Substitutions in a minibinder against an EthD domain-containing protein

The target was an EthD domain-containing protein from Basidiomycota, with the sequence: MTFTVLITVWRKPGMSMEAFYDHYENVHMPLIRELAGDKIPISHNRLYVERTGTELKERMVQPSECGDGIDYDAVAELNFEDEAHNLAYWKVLYAPEAQGRLTEDEYKFMDRSKLRIVSMYKKELMIRNDFHAGKDSVEKYSFLPHGKFA

The starting binder, 68 residues long, had the sequence: MEKLRKFLEEEKKKYPPSVQMFFDILLENLEDMSGEEVRGALEGLFVRHVSSDEIFEEAVEILEEDVQ

Modelled complex:
Amino acid sequence: MTFTVLITVWRKPGMSMEAFYDHYENVHMPLIRELAGDKIPISHNRLYVERTGTELKERMVQPSECGDGIDYDAVAELNFEDEAHNLAYWKVLYAPEAQGRLTEDEYKFMDRSKLRIVSMYKKELMIRNDFHAGKDSVEKYSFLPHGKFA
Amino acid sequence: MEKLRKFLEEEKKKYPPSVQMFFDILLENLEDMSGEEVRGALEGLFVRHVSSDEIFEEAVEILEEDVQ
């Protein structure tokens, strides 16, 4: 059983979604990989909300005007072997010099006042039988495991 | 850093174990950080994990007393 953390991220005020995505993937993630070393999670998926300006581009279900709770710009799912792995990850990221580099980069692309981190009770997958369940899904999509190699 | 450490140890008790973990990480590293590094770590802890600008400002005031 894995230990799963969900992170919701808001982009830096005034930043386009394209610039946010580019910095997150091409600057922040390489920094995380450098800082975390062999403590990176088993997988680290990142999902970016589709927007036009500040609004959702399209809604498949129309929520009430009091909100649908989707004001973040990205969701990350981090999977760890266990709670000890999660602790080791945060310990290396929050080491003195590492934390400084992490914080400085975060100021460039996210609203640090709004970042939310929560542990998940369970993660369940439904995978079609014709998907190579005995192999990593990356083989069909330039195979590499998700965020561990990004 | 004696006053800040005491403040952090007492403040930690108010939160669940998942948040206490981040207090413990900061406490473990406290003596290995400069005042500026500690200020950055306090922001990470109180703004991000505790979600309280007020407690962050209180912690910074205590830090400034300790580094004076």
């Amino acid at each position: 059983m894995t230990f799963t953390v969900l992170i919701t991220v808001w982009r830096k005020p005034g930043m386009s979604m394209e610039a946010f995505y580019d910095h997150y993937e091409n600057v922040h993630m390489p920094l995380i990989r450098e800082l975390a070393g062999d403590k990176i999670p088993i997988s680290h998926n990142r999902l970016y909300v589709e927007r036009t300006g500040t609004e959702l581009k399209e809604r498949m279900v129309q929520p009430s005007e009091c909100g649908d709770g989707i004001d973040y710009d990205a969701v990350a799912e981090l999977n760890f072997e266990d709670e000890a792995h999660n602790l080791a990850y945060w310990k290396v990221l929050y080491a003195p010099e590492a934390q400084g580099r992490l914080t400085e980069d975060e100021y460039k692309f996210m609203d640090r006042s709004k970042l939310r981190i929560v542990s998940m009770y369970k993660k369940e997958l439904m995978i079609r039988n014709d998907f190579h369940a005995g192999k990593d899904s990356v083989e069909k999509y330039s195979f590499l495991p998700h965020g561990k190699f990004a | 850093m004696e006053k800040l450490r005491k403040f952090l140890e007492e403040e930690k008790k108010k939160y669940p174990p998942s948040v206490q973990m981040f207090f413990d990480i900061l406490l473990e590293n406290l003596e290995d950080m400069s005042g500026e590094e500690v200020r950055g770590a306090l922001e990470g802890l109180f703004v991000r994990h505790v979600s309280s600008d007020e407690i962050f400002e209180e912690a910074v005031e205590i830090l400034e007393e300790d580094v004076q």

None of these binders was made or assayed; all structures and binding outcomes are computed predictions.

The first design, F22Y + R48H, was a better predicted binder than the starting sequence. In binder helix 2, Phe22 had rested against target Trp90 and Tyr94, and tyrosine kept only the Trp90 contact. In helix 3, Arg48 had formed a hydrogen bond to target Tyr94 and a salt bridge with Glu106, but it also lay near the positive charge of target Arg112. His48 gave up those bonds, stayed against target Leu115, added packing with Ile117, and hydrogen-bonded to the backbones of Arg112 and Ile117. Relief of charge repulsion may have helped, although neither substitution was tried alone. Both were carried forward in the parent, the best design so far, on which the next change was made.

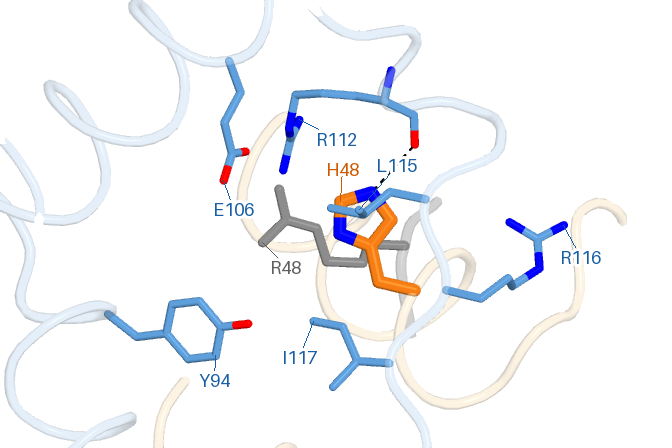
R48H near target Glu106, Arg112 and Ile117, with the old side chain in gray, the new one in orange and target residues in blue. Each close-up shows one of several predicted models, with close polar atoms joined by dashes; the text goes by what most predictions agree on, which may be fewer bonds.

V19K was predicted to be advantageous and joined the parent. Val19, in binder helix 2, had made no lasting contact with the target, and lysine only grazed target Ile117. Elsewhere, binder His49 gained packing with target Trp90, while target Arg116 exchanged a hydrogen bond with binder Ser51 for a salt bridge with binder Asp53. The benefit may therefore have been indirect, since the lysine's own contact explained little.

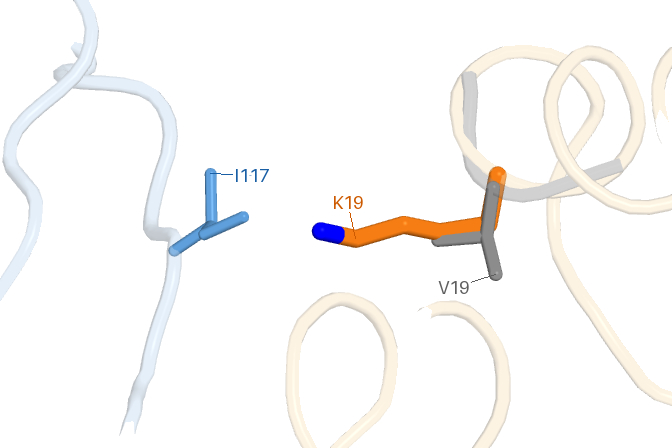
V19K beside target Ile117.

M33V + H49L gave a much poorer predicted binder than the parent. In a binder loop, valine at position 33 met target Pro96 as methionine had. In helix 3, His49 had nestled against target Trp90, Tyr94 and Ile117 while hydrogen-bonding to Tyr94, whereas leucine found no stable partner. Binder His48 also lost its hold on target Arg112. Leucine lacks both a flat ring and polar side-chain atoms, which made H49L the likelier cause, though the pair did not isolate it.

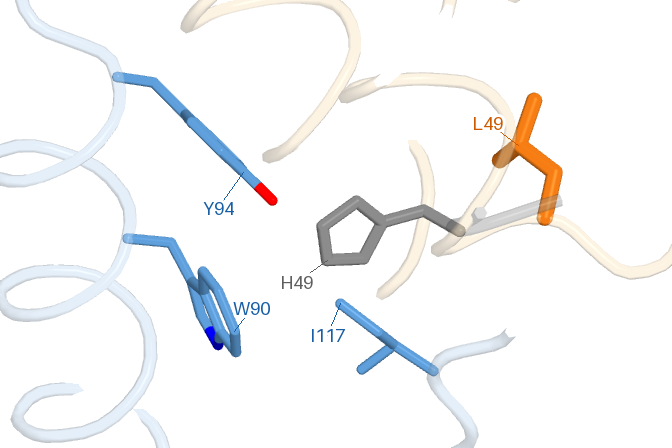
H49L among target Trp90, Tyr94 and Ile117.

Y22L + S51L was predicted to be severely damaging. In the parent, binder Tyr22 lay against target Trp90 and hydrogen-bonded to Asn86, while Ser51, in a binder loop, merely brushed target Arg116. The variant could not be placed reliably on the target, so its contacts were unknown. Leucine cannot supply tyrosine's hydroxyl, but either substitution could have been responsible.

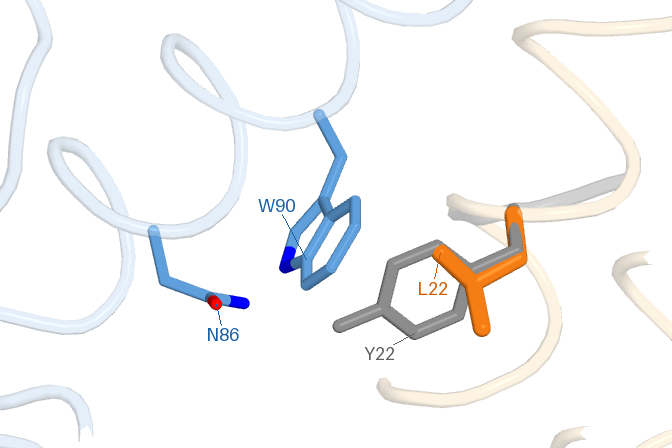
Y22L, overlaid on the parent's pose, with target Asn86 and Trp90.

With N29Q + H49W, the design was a far poorer predicted binder. Asn29, in binder helix 2, had hydrogen-bonded to the backbone of target Tyr94 and touched Pro96; the longer glutamine kept only the hydrogen bond. Binder Trp49 retained much of what histidine had done and reached target Val5. However, binder Asp32 lost contact with target Pro96, and binder Gly40 and His48 lost interactions with target Arg112. The larger side chains may have pushed their neighbors out of position.

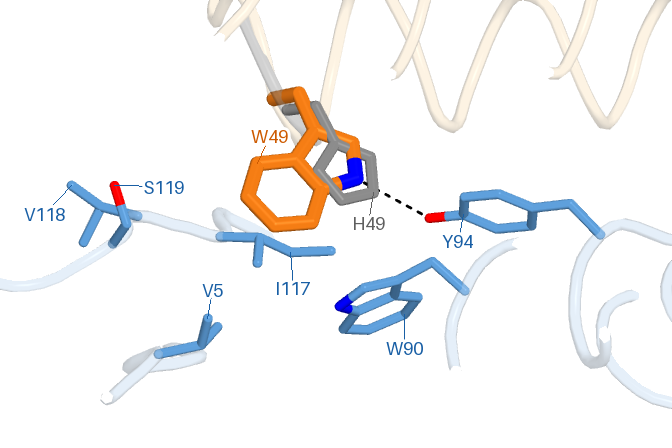
H49W with target Val5, Trp90, Tyr94 and Ile117.

Y22W + H49Q was predicted to be strongly damaging. It replaced the binder tyrosine that engaged target Asn86 and Trp90 with a larger ring, and the histidine that engaged target Trp90, Tyr94 and Ile117 with a flexible amide. No dependable bound arrangement emerged. Altering two neighbors of target Trp90 may have spoiled the fit, but the model could not confirm this.

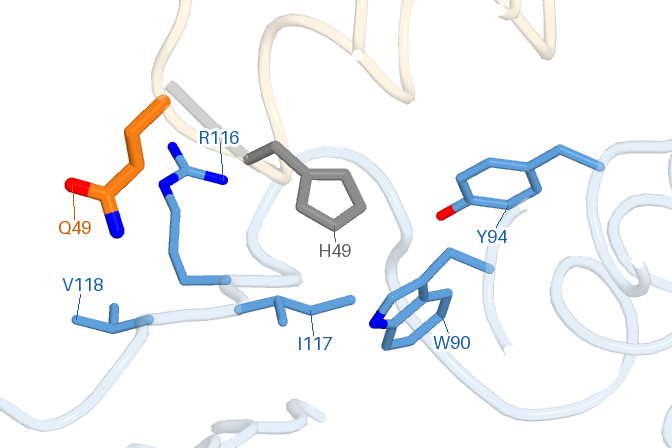
H49Q near target Trp90, Tyr94 and Ile117.

The single substitution D53L produced a much poorer predicted binder. Asp53, in binder helix 4, had formed a salt bridge with target Arg116, which an uncharged leucine cannot do. The variant's position on the target was uncertain, but the result suggested that this charge pair helped anchor the binder.

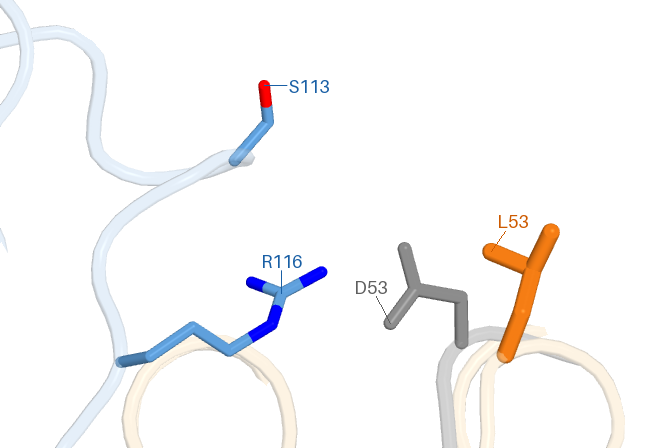
D53L, superimposed on the parent's pose, with target Ser113 and Arg116.

Y22L + E43N was predicted to be damaging. Binder Leu22 still met target Trp90 but had no hydrogen bond to Asn86. Glu43, in binder helix 3, had lain along target Arg112 and paired with its charge, whereas neutral asparagine bonded to that residue's backbone. Binder Ile25 also lost contact with target Leu87 and Tyr94, and binder Glu28 lost a salt bridge with target Lys91. The cost could have come from either substitution.

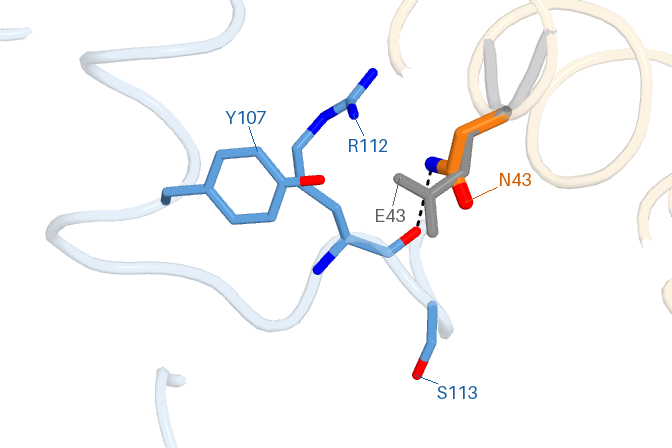
E43N with target Tyr107, Arg112 and Ser113.

The design carrying Y22L + H48I was a far poorer predicted binder. Binder Leu22 again kept target Trp90 and lost Asn86. Binder Ile48 fitted against target Leu115, Arg116 and Ile117 and preserved the main-chain hydrogen bond with Ile117, which needs no polar side chain. It lost histidine's packing and hydrogen bond with target Arg112, and binder Gly40 and Glu43 lost interactions there too. This loosening around target Arg112 plausibly added to any cost of Y22L.

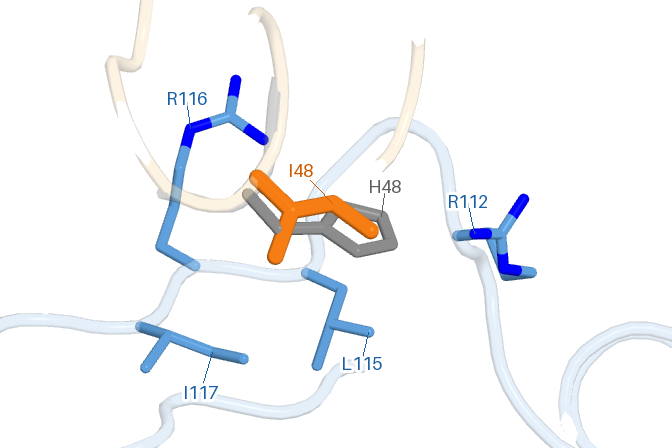
H48I alongside target Arg112, Leu115, Arg116 and Ile117.

V47T was predicted to be damaging. Val47, in binder helix 3, had sat against target Ser113, and threonine did the same, so the contacts did not explain the result. Threonine has nearly the shape of valine, with a hydroxyl replacing a methyl group, and partly shielding that hydroxyl from water may have carried a cost.

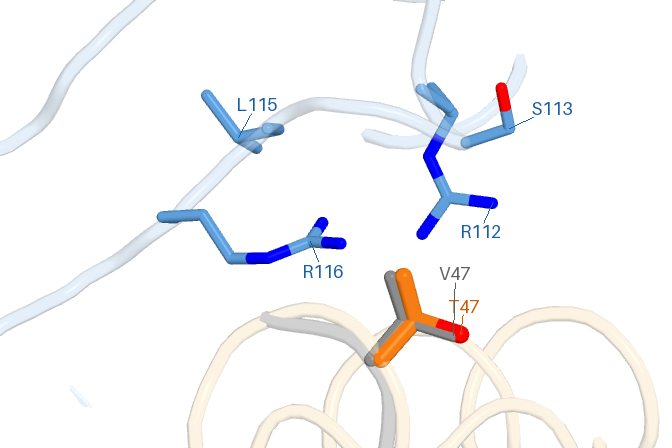
V47T with target Arg112, Ser113, Leu115 and Arg116.

At the same position, V47Y gave a much poorer predicted binder. Tyrosine maintained the contact with target Ser113 and added a backbone hydrogen bond with target Arg116, so no lost contact accounted for the decline. Its large, polar-tipped ring may have been hard to accommodate where the compact, nonpolar valine had fitted.

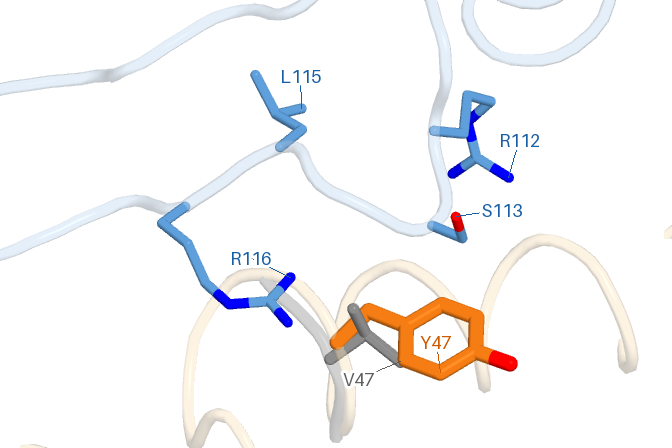
V47Y near target Ser113 and Arg116.

E37V was predicted to be advantageous. Glu37, in binder helix 3, had only skimmed target Pro96 and Gln99. Valine settled against target Gln99 and Gly100, and binder Met33 gained contact with Gln99 as well. Glycine has no side chain and leaves its backbone exposed, so a short nonpolar group may have covered this surface better than a charged one that prefers water. The parent now carried V19K + F22Y + E37V + R48H.

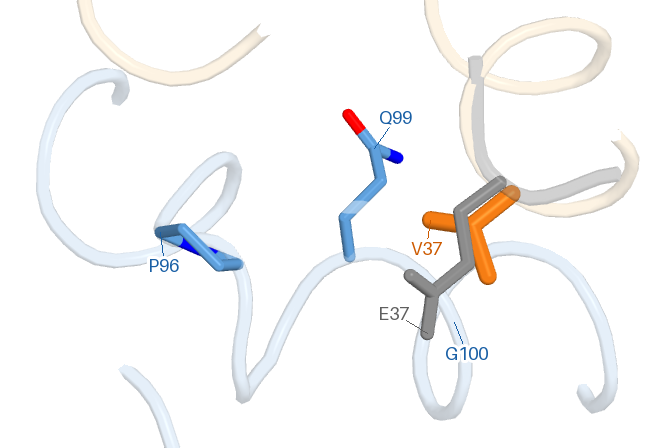
E37V with target Pro96, Gln99 and Gly100.

Against this parent, I25S yielded a poorer predicted binder. Ile25, in binder helix 2, had lain against target Leu87, Trp90, Lys91 and Tyr94. The small, polar serine scarcely reached Lys91 and Tyr94. Binder Tyr22 picked up a contact with target Leu87, but this apparently did not replace the hydrophobic surface that isoleucine had buried.

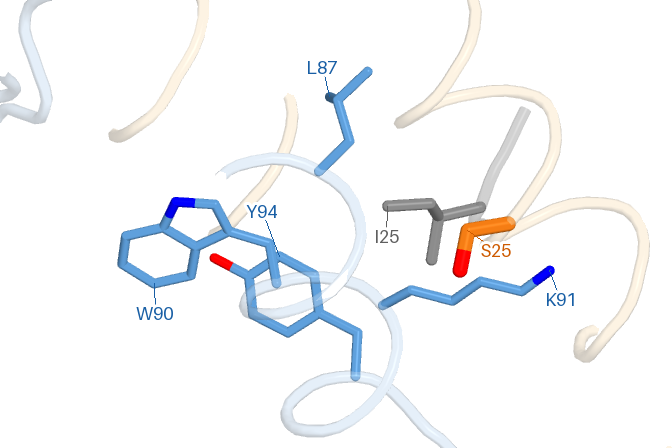
I25S among target Leu87, Trp90, Lys91 and Tyr94.

F23S + V47T was predicted to be damaging. Neither phenylalanine nor serine at position 23, in binder helix 2, engaged the target consistently, and binder Thr47 kept valine's contact with target Ser113. The contacts thus offered no explanation. V47T had already been unfavorable alone in the previous parent, so any separate effect of F23S remained unclear.

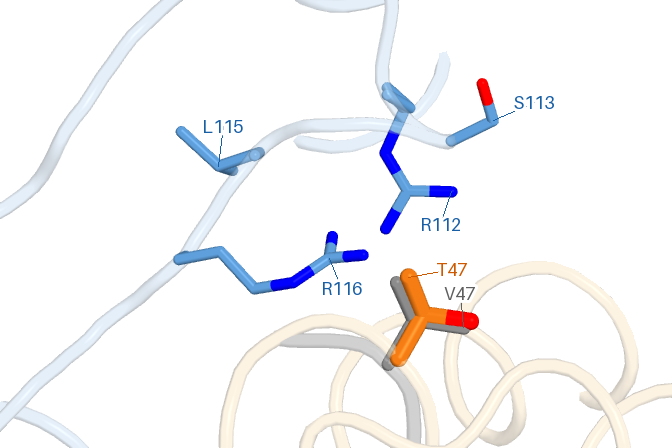
V47T near target Ser113 and Leu115.

Y22N made the design a poorer predicted binder. Binder Tyr22 had combined packing against target Trp90 with a hydrogen bond to Asn86, while asparagine made only glancing contact with Trp90. Asparagine can form hydrogen bonds, but it probably lacked the reach and shape that let tyrosine engage both partners.

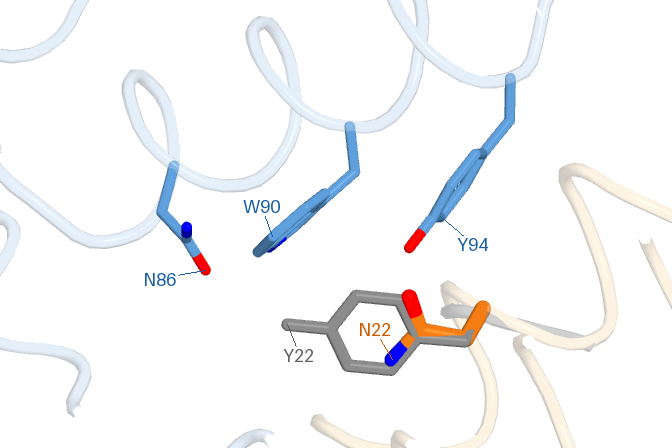
Y22N with target Asn86, Trp90 and Tyr94.

V47D resulted in a far poorer predicted binder. Where binder Val47 had rested against target Ser113, aspartate only brushed Ser113, Leu115 and Arg116, forming no salt bridge with the arginine. An unpaired charge is costly at an interface, and together with the threonine and tyrosine results, this suggested a preference for a small nonpolar side chain.

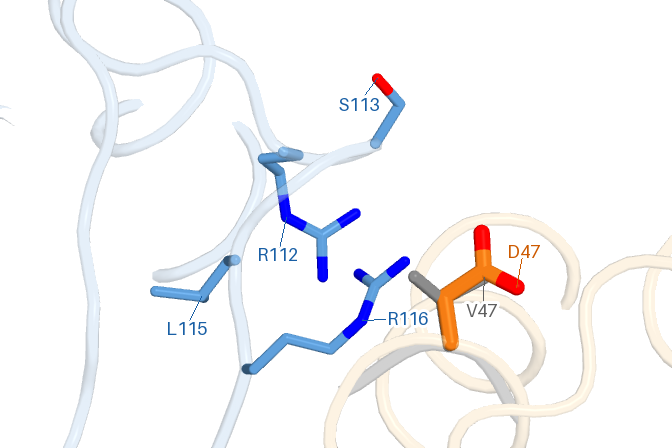
V47D with target Ser113, Leu115 and Arg116.

N29F was predicted to be severely damaging. Phenylalanine lay against target Lys91, Tyr94 and Ala95, but gave up both the hydrogen bond to the Tyr94 backbone and the contact with Pro96. New nonpolar contacts seemed a poor exchange for the fit of a short amide. Glutamine at this binder position had also lost target Pro96, suggesting that size mattered along with polarity.

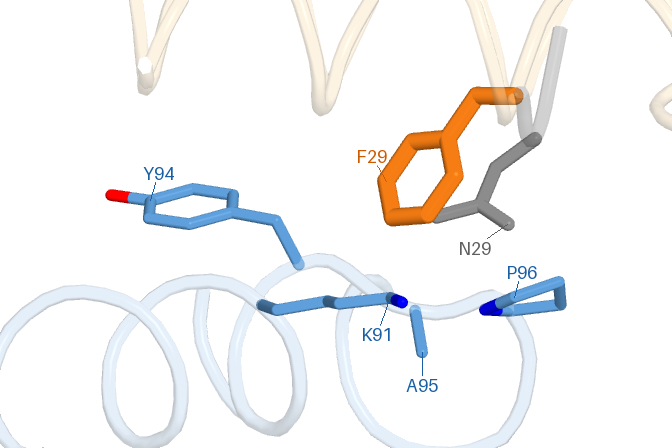
N29F beside target Lys91, Tyr94, Ala95 and Pro96.

The best design overall was V19K + F22Y + E37V + R48H, a much better predicted binder than the start, with a confidently modelled interface. Its sequence was: MEKLRKFLEEEKKKYPPSKQMYFDILLENLEDMSGEVVRGALEGLFVHHVSSDEIFEEAVEILEEDVQ

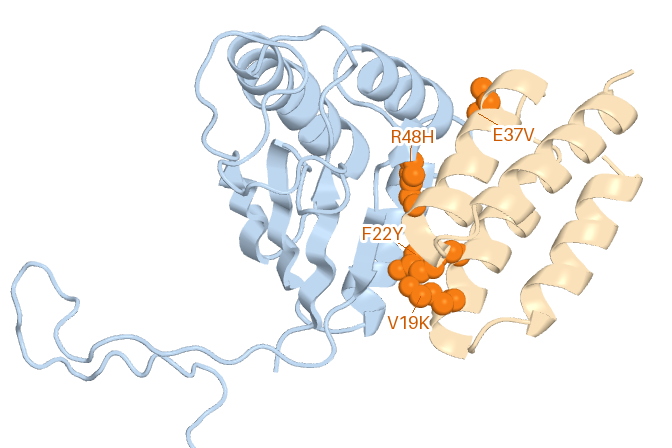
The final complex, with the target in pale blue, the binder in pale orange and the side chains that differ from the start as orange spheres.

The predictions favored a binder whose helix 2 covered the target patch around Leu87, Trp90 and Tyr94. Binder position 25 suited a hydrophobic side chain such as isoleucine. Position 22 suited tyrosine, with a ring for target Trp90 and a hydroxyl for Asn86, and position 29 suited asparagine, which bonded to the backbone of target Tyr94 while touching Pro96. Lysine was preferred to valine at binder position 19, for reasons the contacts left unclear.

Further along the binder, the predictions favored compact, nonpolar valines at position 37, facing target Gln99 and Gly100, and at position 47, facing target Ser113. Histidines at binder positions 48 and 49 combined packing with hydrogen bonding, and acidic residues at binder positions 43 and 53 paired with target Arg112 and Arg116, respectively, although positions 43, 48 and 49 were never changed alone. The changes to avoid, by these predictions, were polar, charged or bulky residues at binder position 47, larger ones at 29, small polar ones at 22 or 25, loss of the negative charge at 53 and, more tentatively, a positive charge at 48 beside target Arg112.